Scientist: The target is the RsbT co-antagonist protein RsbRD N-terminal domain-containing protein from Nitrospirota.

Target sequence: MNLRGLLEEKKSSIVKKWVQAVFANYPADSSNFFQKQQDRFLNPVGHTISEGIRDIFNELVQNSEPEKFFPILNDIIKIKAVQDFTPSKAISFLFLLKNVIREEVGGEIRKLNLTDELTEFEAQIDQLILLSFDIYMKCRERIYELKTDDVRRMASRLLKRANIVCDVQEEESSPGEESVLTQK

Starting minibinder sequence: SSEEEEERAARKFRKLVRYYDDDDDDDDFDFSSVTENEIKYFYNMAFQEGNERIYFRVLILLEEARNQ

Predicted complex (target, then binder):
């Protein structure tokens, strides 16, 4: 039995514990709601995080290329960036997987002499943590761009409706200077 | 009535999309008028559409509603 076979066998237990650990970082009322409400319409955030976590585990067990992980991580980390988690807290959910694996199957891993395989598997998780940091920073940049753009749109609409700015601009245009300005 | 609520949410979502489409004209969007149920509908629509700016805006609305 290799490590990926053992992890596949224990998938339900590992993923359940991992999801629980991830939501334990939220206040108790939110944590309980995110874990128990399975309807995507009633709990879109919890559903996205829970399904993304399951998908990450599946791709890790399949030893998938990094490109398979990017969309999944992107969906999870967008949520955490909007929730104003610090970078370390936003990406920490991947560290929790290392702990859960050791707690759930550490004994079996030692009995089956799979410790070297676990080290390699955890190195994969480390690479996902680094990728998640890059994604987090891009998400924060996009959030700031959105907020800046919203301010620009609001200011532009207010100026357009006021008309007073246009009148002030016309009054400051002297007749002598108007010939120079009208060439543009 | 559930179908009517979905239709109203869908129409508001299209208005939100037009708000960010640019051009301009006099399009406006009243963010204060959006109910929590409508925001949840927006989330599911935006999640499938792939327009990242709309998706981030909807996530912000959803987080603001949760903190009320």
């Amino acid at each position: 039995m290799n490590l990926r076979g053992l992890l596949e066998e224990k998938k339900s237990s590992i993923v359940k514990k991992w999801v629980q650990a991830v939501f334990a970082n939220y206040p108790a009322d939110s944590s309980n709601f995110f874990q128990k409400q399975q309807d995507r319409f009633l709990n879109p955030v919890g559903h996205t995080i829970s399904e993304g976590i399951r998908d990450i585990f599946n791709e890790l067990v399949q030893n998938s290329e990094p490109e398979k992980f990017f969309p999944i991580l992107n969906d999870i980390i967008k949520i955490k960036a909007v929730q104003d988690f610090t970078p370390s807290k936003a990406i920490s959910f991947l560290f929790l997987l290392k702990n859960v694996i050791r707690e759930e199957v550490g004994g079996e891993i030692r009995k089956l002499n799979l410790t070297d395989e676990l080290t390699e598997f955890e190195a994969q998780i480390d690479q996902l943590i680094l990728l998640s940091f890059d994604i987090y920073m891009k998400c924060r940049e996009r959030i700031y761009e959105l907020k800046t753009d919203d301010v620009r749109r609001m200011a532009s609409r207010l100026l357009k409706r006021a008309n007073i700015v246009c009148d002030v601009q016309e009054e400051e245009s002297s007749p002598g200077e108007e010939s120079v300005l009208t060439q543009k | 009535s559930s179908e009517e609520e979905e239709e109203r949410a869908a129409r508001k979502f299209r208005k939100l999309v037009r708000y960010y489409d640019d051009d301009d004209d006099d399009d406006d969007f009243d963010f204060s008028s959006v109910t929590e149920n409508e925001i949840k509908y927006f989330y599911n629509m935006a999640f499938q559409e792939g327009n990242e700016r709309i998706y981030f805006r909807v996530l912000i609305l959803l987080e603001e509603a949760r903190n009320q």

Colleague: All structures and binding effects here are predicted from modelled interfaces, not measured.

Scientist: Would you expect Tyr19Trp + Arg57Val in the binder to destabilise the complex?

Colleague: Yes, it is likely destabilised, and severely. Tyr19, in the binder's first helix, lies against target Arg153 and Arg157, while Arg57, in the third, rests on target Leu146. Tryptophan needs more room and valine has far less reach, but the variant cannot be placed reliably, so either could be responsible.

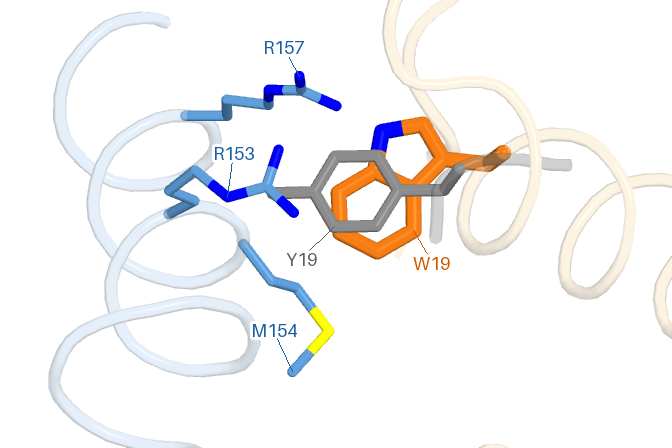
Tyr19Trp beside target Arg153, Met154 and Arg157, with the old side chain gray, the new one orange and target residues blue. The close-ups each come from a single predicted structure, whose polar contacts are dashed; some don't hold up in repeat predictions, and the text doesn't count them.

Scientist: Is Asn44Gly + Arg57Met a neutral change for binding?

Colleague: No, it's predicted to be detrimental. Asn44, in the second helix, only grazes target Arg40 and Phe41, but glycine can loosen a helix. Methionine could in principle still cover target Leu146, though without arginine's charge. With no dependable model of this complex, those remain guesses.

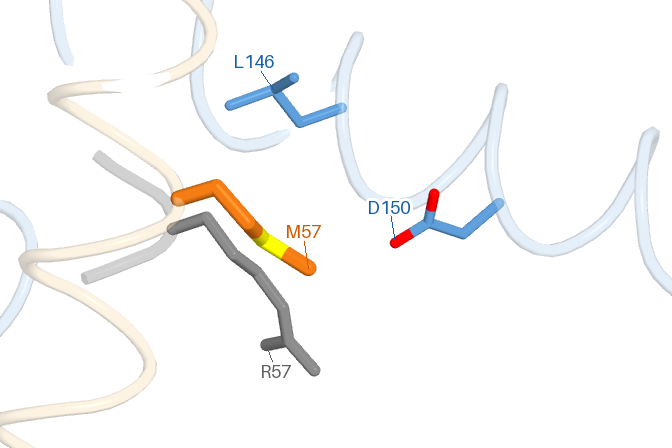
Arg57Met with target Leu146 and Asp150.

Scientist: Is the Arg53Asp + Arg57Glu variant predicted to bind more strongly?

Colleague: No, it appears to bind much more weakly. Both third-helix arginines contact target Leu146, and Arg53 also forms a salt bridge with target Asp149. The new arrangement is uncertain, but two acids near the target's Asp149 and Asp150 could be repelled.

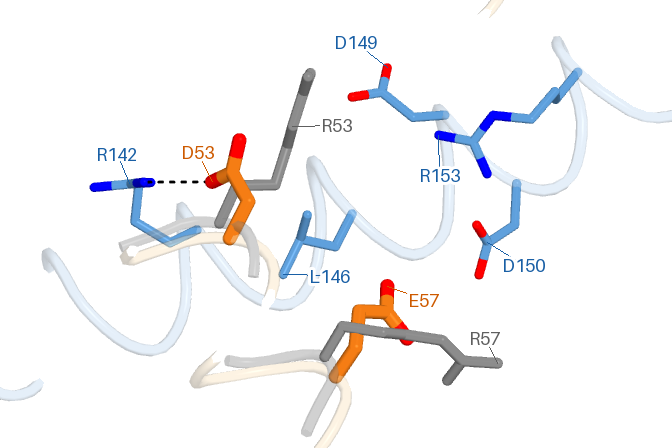
Arg53Asp + Arg57Glu among target Arg142, Leu146, Asp149, Asp150 and Arg153.

Scientist: Say we engineer Tyr19Asp + Tyr43Met + Ile60Asp into the binder. Gain, loss, or no real change?

Colleague: A large predicted loss, with no clear docking position. Tyr19 gives up the ring that meets the target's arginines. Tyr43, in the second helix, gives up the ring against target Pro44 and the hydrogen bond to Thr48. Ile60, in the third, becomes a charge where it touched the target's nonpolar Val82. Any of these could hurt.

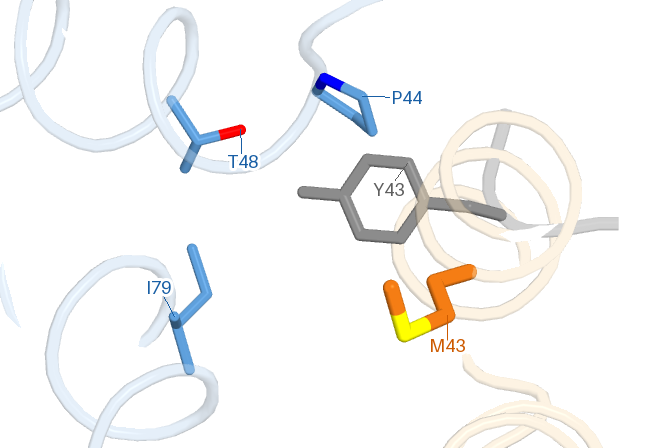
Tyr43Met near target Pro44, Thr48 and Ile79.

Scientist: Would Asp22Glu + Glu63Ser destabilise the complex?

Colleague: Yes, it is likely destabilised. Asp22, in the binder's loop, just brushes target Arg153, and glutamate keeps its charge. Glu63, in the third helix, leans on target Val82 and Gln83, which serine may be too short to reach. The variant's placement is too doubtful to confirm that.

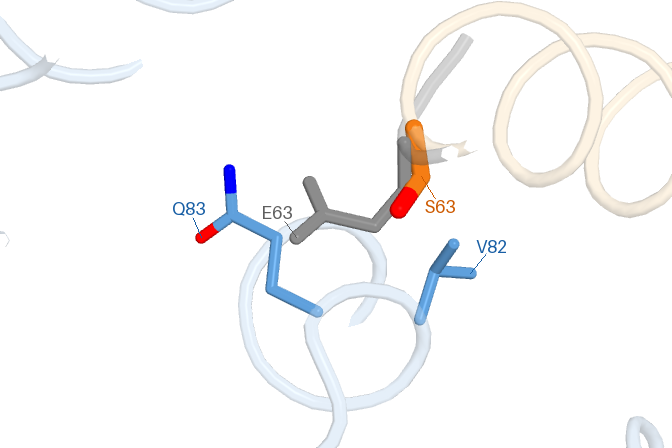
Glu63Ser with target Val82 and Gln83.

Scientist: Is Asp28Gln + Asn44Tyr neutral for binding?

Colleague: No, it's predicted to be beneficial, and this becomes the working design. Where Asn44 hardly reached the target, tyrosine sits against its Arg40, Phe41 and Pro44 and hydrogen bonds to the Arg40 backbone. In the loop, Gln28 gives up aspartate's salt bridge with target Arg161. I infer that the added ring contact outweighs that, though the substitutions aren't tested separately.

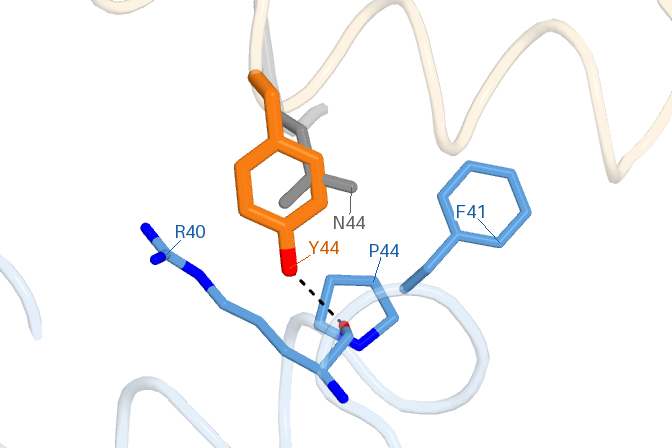
Asn44Tyr beside target Arg40, Phe41 and Pro44.

Scientist: Is that design predicted to bind more strongly with Tyr19Trp + Tyr43Phe?

Colleague: No, it appears to bind more weakly. Trp19 spreads across target Asp150, Arg153, Met154 and Arg157, but loses the backbone hydrogen bond with Arg153. Phe43 keeps target Pro44 but has no hydroxyl for Thr48. Binder Tyr44 also loses its hold on the target's Arg40 backbone and Pro44, and loop contacts shuffle. The larger ring may be shifting the fit elsewhere.

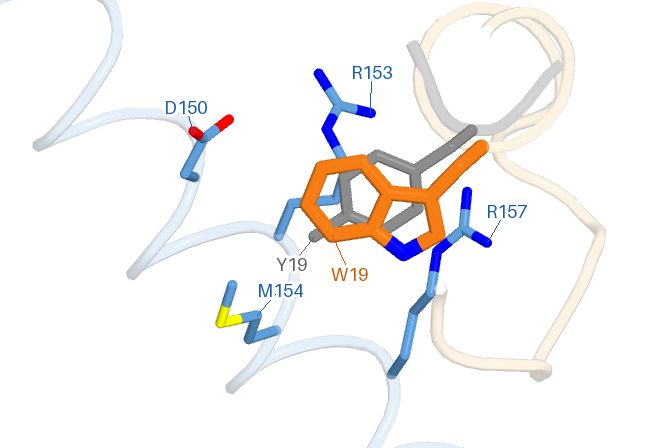
Tyr19Trp with target Asp150, Arg153, Met154 and Arg157.

Scientist: Suppose we introduce Asp24Glu + Asn37Ser + Tyr43Ile. Gain, loss, or no real change?

Colleague: A predicted loss. Loop residue 24 loses its backbone hydrogen bond with target Arg157, and residue 37, in the second helix, its faint contact with target Phe41. Ile43 still meets target Pro44 but cannot bond to Thr48. Binder Lys40, Tyr41 and Tyr44 also shed contacts, suggesting that this helix sits less snugly.

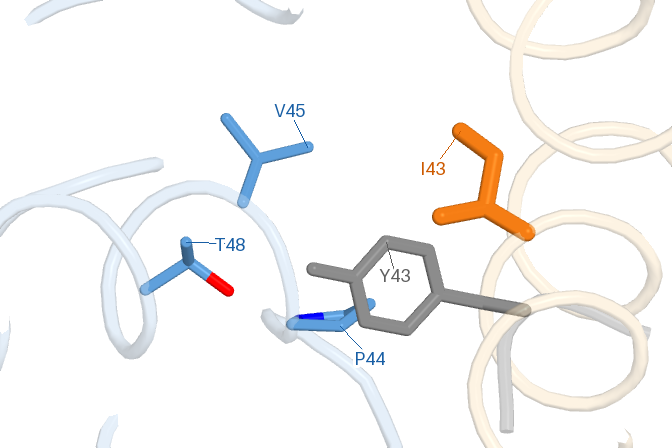
Tyr43Ile near target Pro44, Val45 and Thr48.

Scientist: Do you expect Tyr19Asn + Tyr20Phe to destabilise the complex?

Colleague: Yes, likely by a lot. Asparagine removes the ring lying along target Arg153 and Arg157. Its first-helix neighbour Tyr20 touches target Leu146 and hydrogen bonds to Asp150, a bond phenylalanine's side chain cannot make. No trustworthy structure emerges to show which matters more.

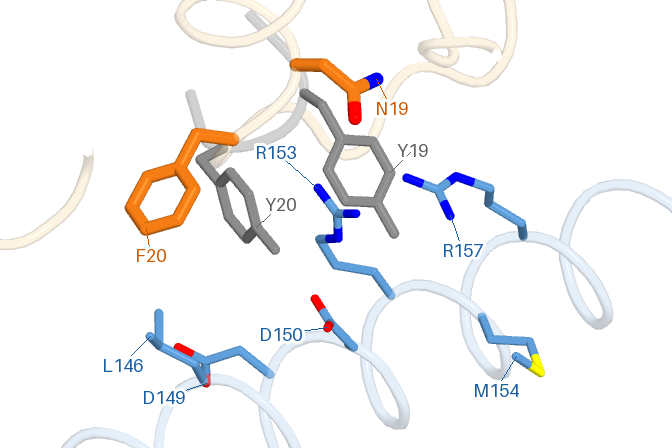
Tyr19Asn + Tyr20Phe with target Leu146, Asp149, Asp150, Arg153, Met154 and Arg157.

Scientist: Is Gln28Arg + Glu52Tyr a neutral change?

Colleague: No, it's predicted to be highly detrimental. Glu52, in the third helix, forms salt bridges with target Lys78 and Arg142, which tyrosine cannot replace. Arg28 adds positive charge where glutamine skimmed target Arg157 and Arg161. Both seem ill suited to these basic patches, though the binding geometry is unresolved.

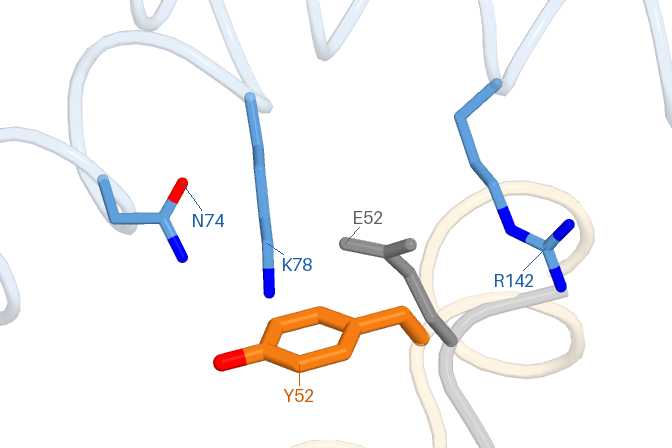
Glu52Tyr near target Asn74, Lys78 and Arg142.

Scientist: Is the Lys40Arg + Arg53Glu variant predicted to bind more strongly?

Colleague: Yes, it appears to, and both substitutions join the working design. In the second helix, the new arginine keeps lysine's contacts with target Phe41 and Leu42, including the hydrogen bond to the Leu42 backbone, but leaves Pro44. Glu53 still touches target Leu146 and trades the salt bridge with Asp149 for one with Arg142. It escapes repulsion from target Arg153 but now has a like charge nearby in Asp149. Binder Tyr19 gains a hydrogen bond to target Arg157, while Tyr20 loses target Leu146 and Asp150. The earlier acid at 53 was shorter and came with Arg57Glu, so glutamate's reach or the retained Arg57 may explain the difference.

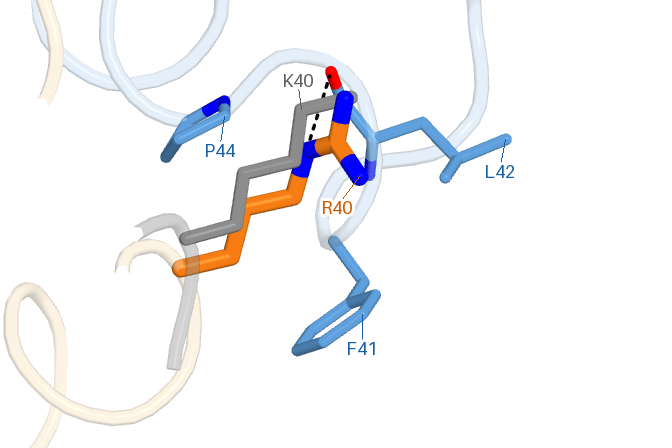
Lys40Arg with target Phe41, Leu42 and Pro44.

Scientist: Say we add Asn37Arg + Arg57Ser. Gain, loss, or no real change?

Colleague: A large predicted loss. Arg37 makes firmer contact with target Phe41, but Ser57 scarcely reaches target Leu146. Arg57 had covered that leucine, hydrogen bonded to its backbone and paired with target Asp149. Binder Tyr19 also loses hydrogen bonds with target Arg153 and Arg157. Shortening residue 57 seems the likelier cause.

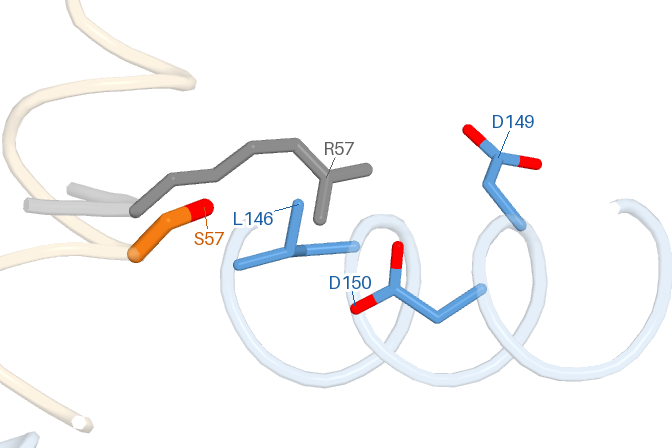
Arg57Ser with target Leu146, Asp149 and Asp150.

Scientist: Would Arg40Phe + Tyr44Lys destabilise the complex?

Colleague: Yes, it is likely much less stable. Phe40 moves to target Phe33, Gln37 and Pro44, abandoning Phe41 and the hydrogen bond to Leu42. Lys44 finds no lasting partner, whereas tyrosine met the target's Arg40 backbone, Phe41 and Pro44. Binder Tyr41 loses target Phe41 too, so the grip around that ring seems to come apart.

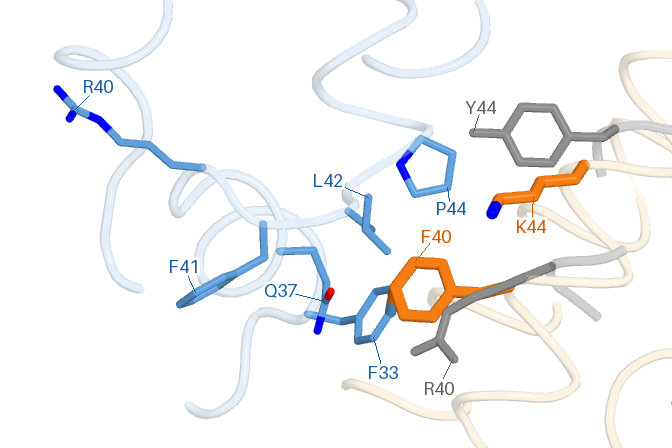
Arg40Phe + Tyr44Lys among target Phe33, Gln37, Arg40, Phe41, Leu42 and Pro44.

Scientist: Is Tyr43Phe + Tyr44Phe + Phe56Leu neutral for binding?

Colleague: No, it's predicted to be beneficial, and all three enter the working design. Phe43 stays against target Pro44, and Phe44 against target Arg40, Phe41 and Pro44, although both lose their hydrogen bonds. Leu56, in the third helix, keeps target Lys78, Arg142 and Leu146 but releases Val82, Cys139 and Ile143. These contacts don't explain the gain, though leucine may fit with less crowding. Tyr43Phe also appeared in a losing trial with Tyr19Trp, so its own effect is unclear.

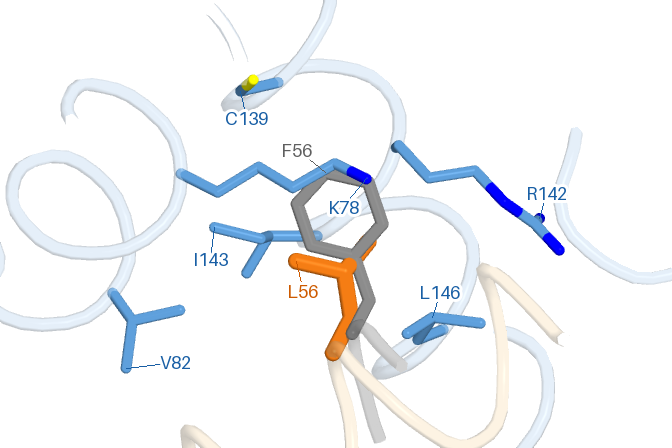
Phe56Leu with target Lys78, Val82, Cys139, Arg142, Ile143 and Leu146.

Scientist: Is Arg57Lys + Ile60Lys predicted to strengthen binding?

Colleague: No, it appears to weaken it. Lys57 keeps target Leu146 and Asp150 but loses the salt bridge with Asp149, perhaps because lysine lacks arginine's broad, forked tip. Lys60 still touches target Val82 and adds a salt bridge with Asp84. Binder Glu52 replaces Glu53 as the partner of target Arg142, and Glu63 slips off target Val82. The new charge pairs apparently don't compensate.

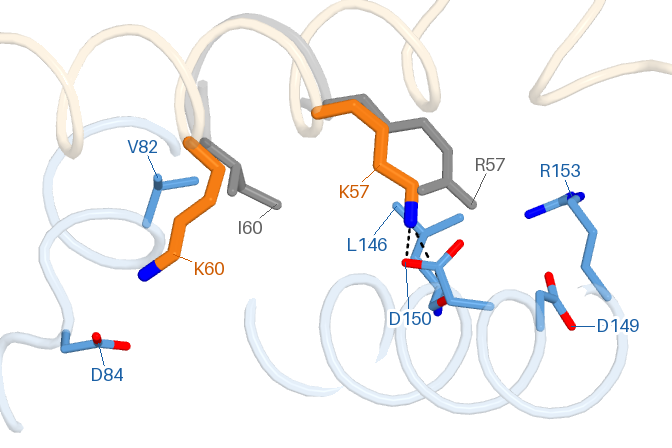
Arg57Lys + Ile60Lys with target Val82, Asp84, Leu146, Asp149, Asp150 and Arg153.

Scientist: Suppose we make Tyr19Trp + Leu59Glu + Glu63Asp. Gain, loss, or no real change?

Colleague: A large predicted loss, with no reliable bound structure. Leu59, in the third helix, nestles against target Lys78, Ile79 and Val82, a largely nonpolar spot where burying glutamate could be costly. Asp63 has less reach toward target Val82 and Gln83, and Trp19 lacks the hydroxyl that can bond to target Arg157. The blame can't be divided.

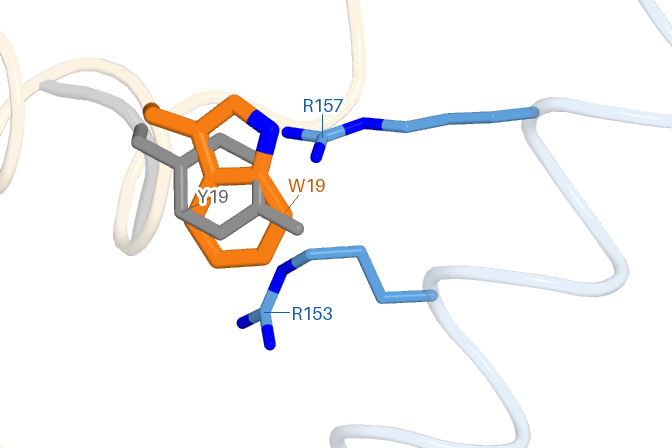
Tyr19Trp near target Arg153 and Arg157, with the variant laid onto the earlier design's pose.

Scientist: Would you expect Tyr55Trp + Leu62Phe + Arg66His to destabilise the complex?

Colleague: Yes, it is likely destabilised substantially. All three are in the third helix. Trp55 touches target Lys78 as tyrosine did, and Phe62 adds target Pro44 to leucine's contact with Val45. His66, however, loses arginine's hydrogen bond to target Ser30 and its contact with Phe34. That is the visible cost, though the larger rings may also crowd the interface.

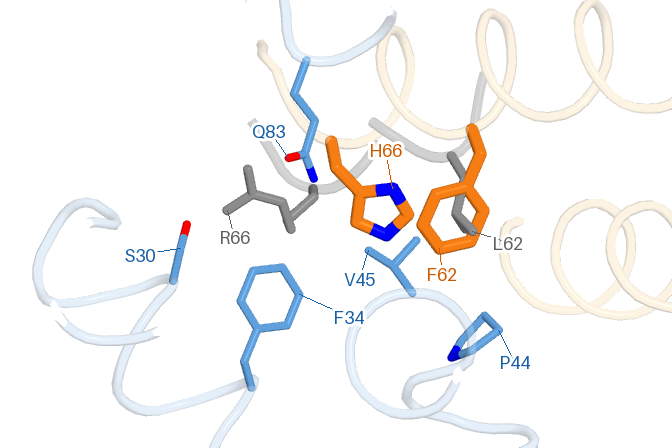
Leu62Phe + Arg66His with target Ser30, Phe34, Pro44, Val45 and Gln83.

Scientist: Which design comes out best overall?

Colleague: The one carrying Asp28Gln + Lys40Arg + Tyr43Phe + Asn44Phe + Arg53Glu + Phe56Leu. It is predicted to bind far better than the start, with a confidently modelled interface.

Final sequence: SSEEEEERAARKFRKLVRYYDDDDDDDQFDFSSVTENEIRYFFFMAFQEGNEEIYLRVLILLEEARNQ

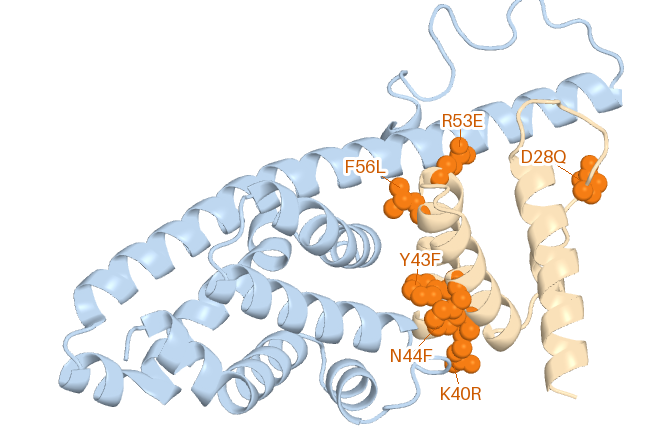
The whole final complex, with the target pale blue, the binder pale orange and side chains that differ from the start as orange spheres.

Scientist: What does this target want from a binder?

Colleague: Every trial combines substitutions, so these preferences are inferred. Around the target's Phe41 and Pro44, the predictions favor aromatic rings at binder positions 43 and 44, with hydroxyls apparently optional, and a long basic side chain at 40 that bonds to the target's Leu42 backbone. Against the target's Lys78, Ile79 and Val82, they favor aliphatic side chains, namely Leu56, Leu59 and Ile60, with Tyr55 alongside.

They also favor locally matched charges: Glu52 for target Lys78, Glu53 for target Arg142, and Arg57 lying across target Leu146 to reach Asp149 and Asp150. At the edges, they favor keeping Tyr19 against target Arg153 and Arg157, Glu63 against target Val82 and Gln83, and Arg66 against target Ser30 and Phe34.

They argue against replacing Tyr19 or Arg57, putting charges at 59 or 60, shortening 63 or 66, and removing the acid at 52 or the ring at 44. A bigger ring or an extra salt bridge does not by itself ensure better predicted binding.